Researcher: The target is a DUF3833 family protein from *Sphingomonas*, and the binder is an 89-residue minibinder.
Target sequence: MKRFAAALLLMAAGASAAPDKPMLDMTAFFSGKTHADNVIKIALHGPHKLIVDSIGGHNKEGEFVLIDTVREEGKPERKRTWVMHPVGPDHFSGVLSDAIGPVDIVVSGPSATIRYTMKDGNLKIVQQVQLQGDGKSLANHVVAKKFGLTFAKVDGTIRKLD
Starting binder, our first reference: MNIEELTLEEAKIKLKGFKKYLKKTKKKKKEYKKEREELKERLESGESSPEVEIAYNDVSNLWVVSDYTVDFVKMLIKKAKKRIKELEQ

Modeller: Every structure and every verdict on binding here comes from computational prediction; no assay stands behind any of it.

Researcher: The first mutant combines Y32→L on helix 1 with D58→S on helix 2. Y32 only grazes the target's D120, while D58 forms a salt bridge with the target's K119. Is the pair affinity-enhancing, affinity-reducing or neutral?

Modeller: Affinity-reducing, by prediction, so the reference stays. Neither L32 nor S58 makes a steady contact, and the binder shifts on the target. N57 leaves the target's K79 for P76, S60 also reaches P76, and N61 gains a hydrogen bond to the target's K75, but R36 loses P76. Losing the negative charge opposite K119 may contribute, though the two changes can't be separated.

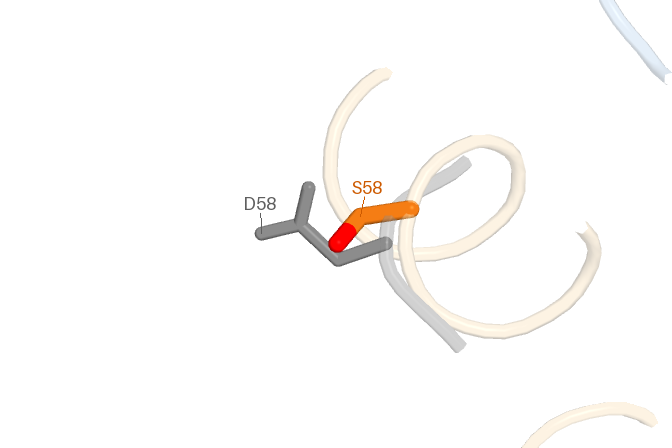
Close-up of D58→S, old side chain gray and new one orange, with the old binder laid onto the new pose; no target residue, which would be blue, is close enough to be drawn. Here and below, any dashes link polar atoms that lie close in one sampled model; the text counts only contacts that most of the models share.

Researcher: Next, Y21→D on helix 1 with L76→V on helix 2. Y21 packs on the target's F147, and L76 on the target's F147 and L149. I need something at least as good as the reference. Does this clear the bar?

Modeller: Yes, it is predicted to surpass it, and it becomes the new reference. D21 forms a salt bridge with the target's K146 and still packs on F147; V76 keeps both of its contacts. M1 and F18 now reach F147 too, and Y32 packs on D120, while D58 loses its bridge to K119. The acid facing a lysine is a plausible source of the gain, but the changes came together.

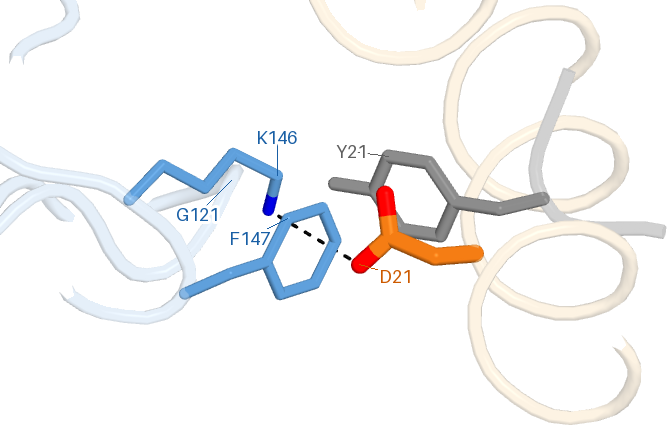
Close-up of Y21→D, with the target's G121, K146 and F147.

Researcher: On that design, F18→M on helix 1 and L62→E on helix 2. F18 packs on the target's F147, L62 on the target's K119. Does the double change undermine what the reference does well?

Modeller: Yes, badly, according to the prediction; the reference stays. M18 still touches F147, but E62 brings a negative charge close to the target's D120. Repulsion there may be part of the cost. This mutant can't say how much belongs to either change.

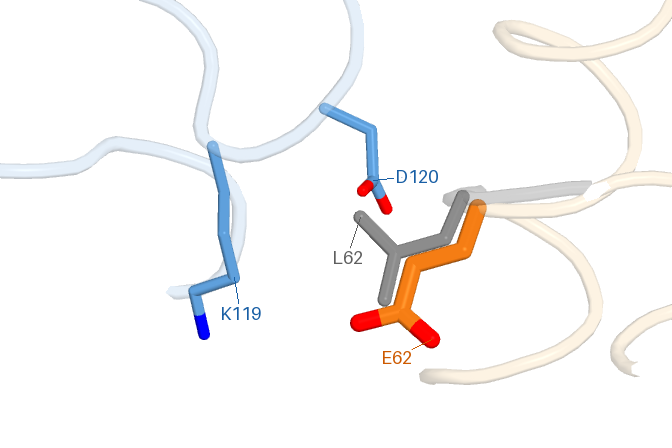
Close-up of L62→E, with the target's K119 and D120.

Researcher: Now F72→D alone, in helix 2. F72 packs on the target's A43, K146, L149, T150 and F151. Does the substitution tend to improve binding or spoil it?

Modeller: It is predicted to spoil it, by a wide margin, and the reference is unchanged. The model can't place D72 with confidence, so there are no new contacts to interpret. The likely reason is that a small, charged side chain is a poor replacement for a large aromatic one among largely nonpolar neighbours.

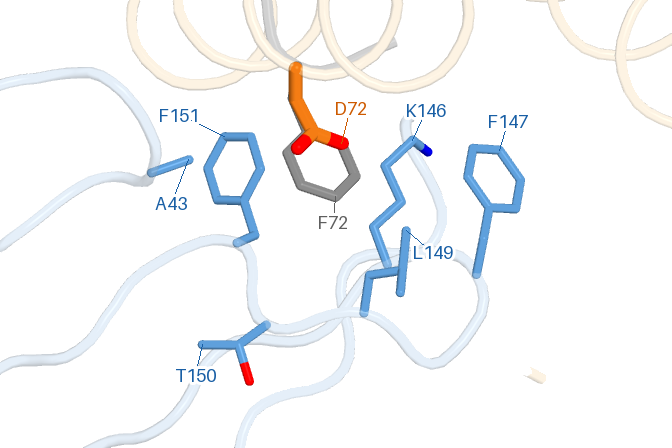
Close-up of F72→D, with the target's A43, K146, F147, L149, T150 and F151.

Researcher: What about keeping that position aromatic? This mutant has F72→W, plus R36→T on helix 1, where R36 packs on the target's P76. Would it compromise the binder's hold?

Modeller: Yes, the hold is expected to weaken, though less drastically than with F72→D. The reference stays. W72 keeps the target's K146, L149 and F151, adds F147, and hydrogen-bonds to the backbone of T150, but it gives up A43. T36 finds no steady contact. Elsewhere, M1 loses F147, and W63 and V64 lose P76. The bulkier tryptophan may disturb the fit, but the loss of R36 could matter as well.

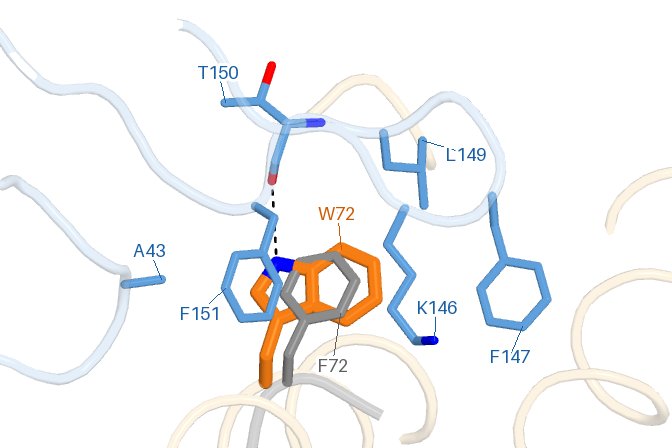
Close-up of F72→W, with the target's A43, K146, F147, L149, T150 and F151.

Researcher: Two more helix 2 positions: V64→I and M75→K. V64 packs on the target's K75, P76 and R78; the binder's M75 packs on the target's L44. How do you classify the pair?

Modeller: Neutral, as predicted, so the reference is kept. I64 stays on the target's K75 and R78 but leaves P76. The binder's new lysine still packs on L44, perhaps because its long carbon chain can replace methionine's. W63 loses P76 and D67 loses its salt bridge with the target's K75, with no clear net penalty.

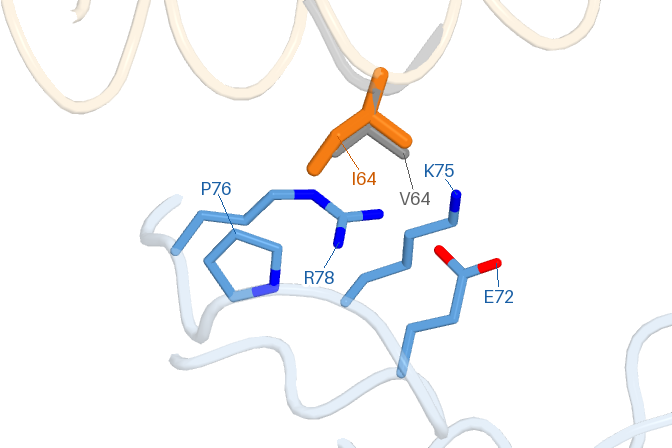
Close-up of V64→I, with the target's E72, K75, P76 and R78.

Researcher: N57→D, near the start of helix 2. The N57 side chain hydrogen-bonds to the backbone of the target's K79 and packs on that residue. Is the mutant at least as good as the reference?

Modeller: Yes, it is predicted to match it, but not to replace it. D57 still packs on K79, without the hydrogen bond. Attraction between the acid and the lysine may make up for that loss.

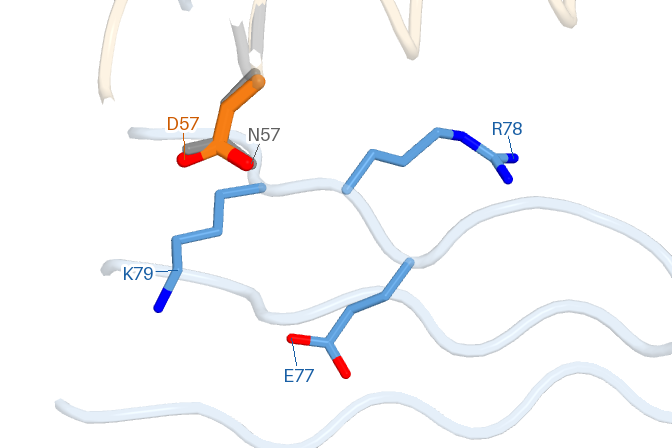
Close-up of N57→D, with the target's E77, R78 and K79.

Researcher: T69→D, further along helix 2. T69 packs on the target's K146. Does an acid here undermine the reference?

Modeller: No, the mutant is predicted to keep pace, and the reference stays. D69 forms a salt bridge with K146 and packs on both K146 and F151, while Y32 loses D120. D21 already pairs with K146, so a second acid may add little.

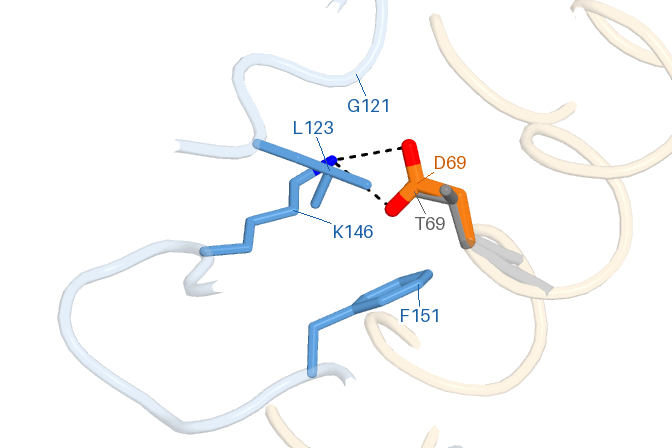
Close-up of T69→D, with the target's G121, L123, K146 and F151.

Researcher: Back to position 57, now with the opposite charge: N57→K. The asparagine it replaces holds the target's K79, as before. Does this tend to improve or spoil binding?

Modeller: It is predicted to improve it, and this mutant becomes the new reference. The binder shifts, and K57 packs on the target's P76 instead of K79. S60 joins it on P76, and N61 exchanges its hydrogen bond to R78 for one to the target's K75, which it also packs on. L62 leaves K119 and W63 leaves P76. Like charges may steer K57 away from K79, but with contacts both won and lost, the list alone doesn't explain the gain.

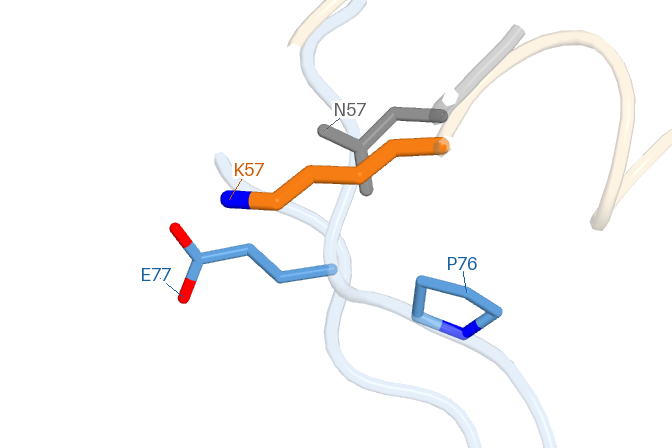
Close-up of N57→K, with the old binder laid onto the new pose and the target's P76 and E77.

Researcher: On the new reference, V65→I in helix 2. V65 has only marginal contact with the target's K75. Would the change compromise the hold?

Modeller: Unlikely; the predicted hold stays about the same, and so does the reference. I65 is just as marginal to K75. One nonpolar side chain replaces another at the edge of the contact, so little probably changes.

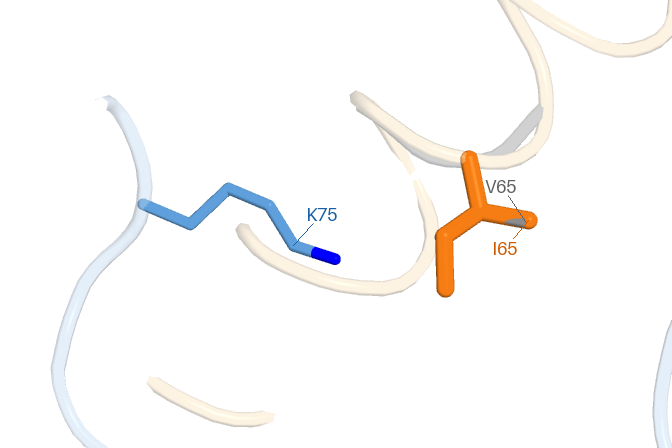
Close-up of V65→I, with the target's K75.

Researcher: K57→E reverses the charge at position 57, where K57 packs on the target's P76. Enhancing, reducing or neutral?

Modeller: Affinity-reducing, by prediction; K57 stays in the reference. E57 goes back to the target's K79, packing on it and hydrogen-bonding to its backbone. R36 regains P76 and N61 regains R78, but S60 loses P76 and N61 loses the target's K75. Attraction to K79 probably draws the glutamate back, undoing the arrangement that came with lysine.

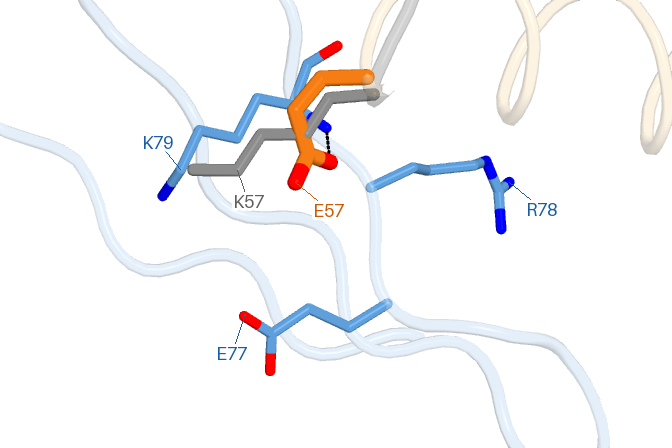
Close-up of K57→E, with the old binder laid onto the new pose and the target's E77, R78 and K79.

Researcher: F18→L tests helix 1 by itself. F18 packs on the target's F147. Is leucine at least as good?

Modeller: No, it is predicted to fall far short, and the reference stays. L18 still packs on F147, and F72 now reaches F147 too. But M1 loses F147 and L149, and D21 loses its salt bridge with K146. Leucine is smaller and not aromatic, so it may support this corner less well. Changing F18 alone can therefore be costly, which makes it a possible contributor in the earlier F18→M, L62→E mutant.

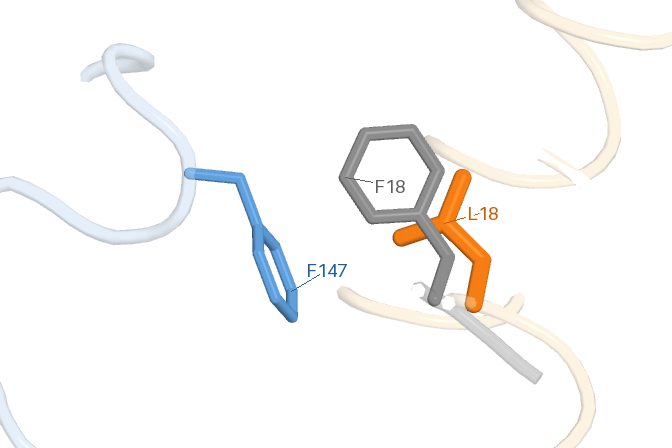
Close-up of F18→L, with the target's F147.

Researcher: F72→E puts a longer acid where F72 packs on the target's A43, K146, L149, T150 and F151. Does it undermine the reference?

Modeller: Yes, severely, in the prediction, so F72 is retained. As with aspartate, the new side chain has no reliable modelled position. The extra length doesn't rescue the acid, which fits the inference that charge is unwelcome here.

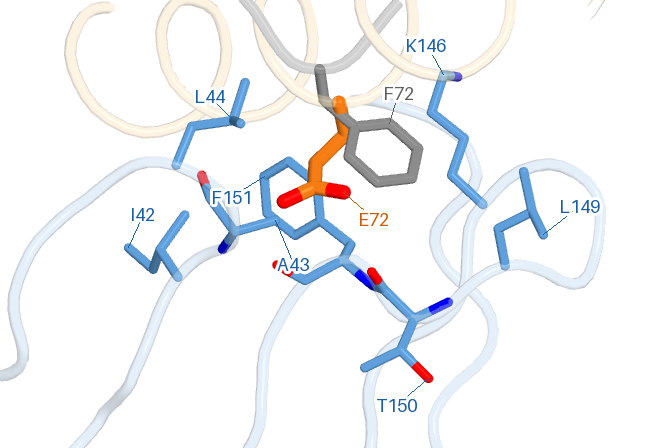
Close-up of F72→E, with the variant laid onto the earlier design's pose and the target's I42, A43, L44, K146, L149, T150 and F151.

Researcher: One turn earlier on helix 2, Y68→D. Y68 packs on the target's I42, H45 and F151. Improve or spoil?

Modeller: The mutant is predicted to spoil binding by a large margin, and the reference holds. D68 can't be placed confidently either. The likely cost is losing a broad aromatic ring and putting a charge beside I42 and F151.

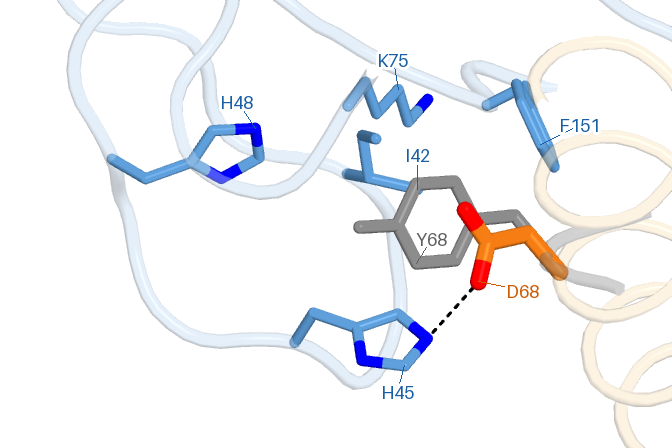
Close-up of Y68→D, with the target's I42, H45, H48, K75 and F151.

Researcher: N61→D, also on helix 2. N61 hydrogen-bonds to the target's K75 and to the backbone of P76, and packs on K75 and R78. Would an acid among those basic residues compromise the hold?

Modeller: Yes, the hold is predicted to be much weaker; the reference stays. D61 does form salt bridges with the target's K75 and R78, but it also lies close to the target's E72, where like charges may repel. Elsewhere, D21 loses K146 and Y32 loses D120, while F72 gains F147. The contacts don't fully explain so large a drop.

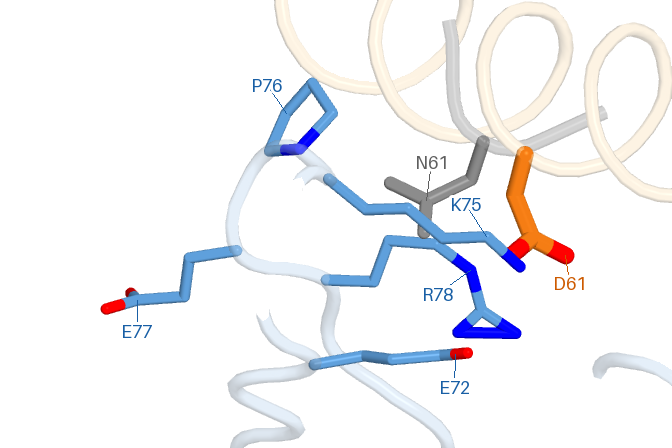
Close-up of N61→D, with the target's E72, K75, P76, E77 and R78.

Researcher: M75→A, late in helix 2, trims the side chain that packs on the target's L44. How do you classify it?

Modeller: Neutral, by prediction, with no change of reference. A75 hardly reaches L44, and V76 loses F147. The L44 contact probably contributes little to the predicted binding.

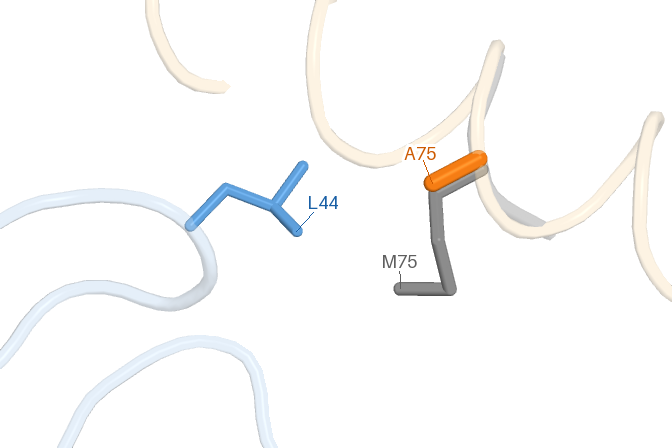
Close-up of M75→A, with the target's L44.

Researcher: N61→I and Y68→I together. N61 has the hydrogen bonds to the target's K75 and P76 backbone; Y68 packs on I42, H45 and F151. Is this double mutant at least as good?

Modeller: No, it is predicted to fall far short, and the reference stands. Neither isoleucine has a confident position. Isoleucine can't replace asparagine's side-chain hydrogen bonds or tyrosine's aromatic ring, but the pair doesn't show which loss matters more.

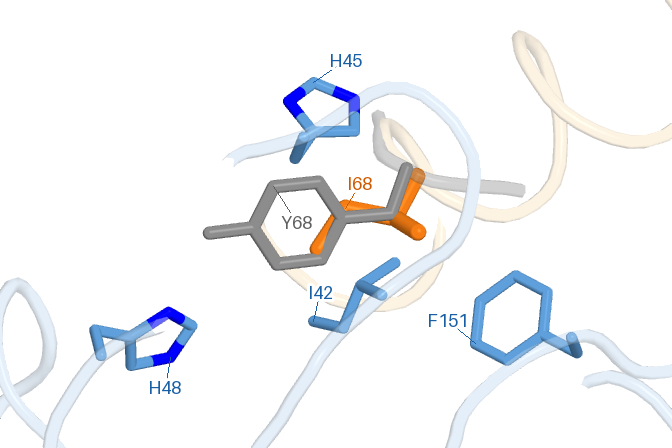
Close-up of Y68→I, with the variant laid onto the earlier design's pose and the target's I42, H45, H48 and F151.

Researcher: Which design is the overall best, then?

Modeller: The one carrying Y21→D, L76→V and N57→K, predicted to bind better than the starting binder.
Best design: MNIEELTLEEAKIKLKGFKKDLKKTKKKKKEYKKEREELKERLESGESSPEVEIAYKDVSNLWVVSDYTVDFVKMVIKKAKKRIKELEQ

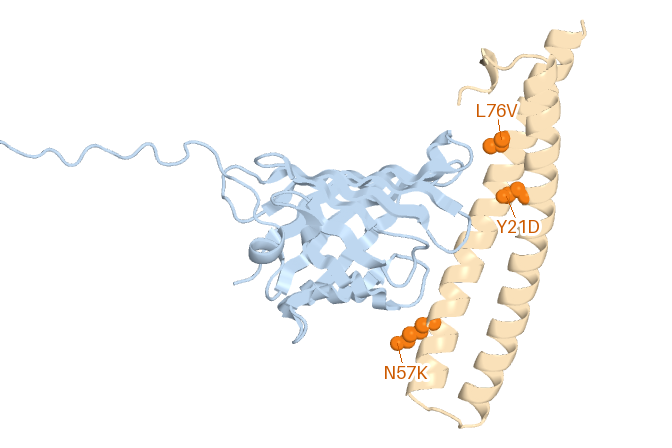
The whole complex, target pale blue and binder pale orange, with the side chains that differ from the start as orange spheres.

Researcher: What does this target want from a binder?

Modeller: The predictions favor aromatic side chains at the centre. F72 sits among the target's A43, K146, L149, T150 and F151, and either acid there is very costly; tryptophan also does worse, though only tested alongside R36→T. Y68 covers I42, H45 and F151, and aspartate is very costly there. F18 belongs against F147, where even leucine loses heavily.

Researcher: And the polar positions?

Modeller: They depend on location. Position 61 favors a neutral side chain that can hydrogen-bond near the target's K75 and P76; aspartate fails there despite its new salt bridges. Position 57 favors lysine, packed on P76, over asparagine or glutamate. An acid at position 21 suits K146, though its benefit was only seen together with L76→V. Near D120, an acid at position 62 looks risky, but that evidence is tied up with F18→M.

Researcher: Where is there freedom?

Modeller: V65→I, M75→A and, before lysine arrived at position 57, T69→D are all predicted to be neutral, as is V64→I paired with M75→K. So the predictions favor keeping the aromatic core and N61 intact, matching charges only where no like charge sits nearby, and not counting contacts as proof: several mutants gain them and still do worse.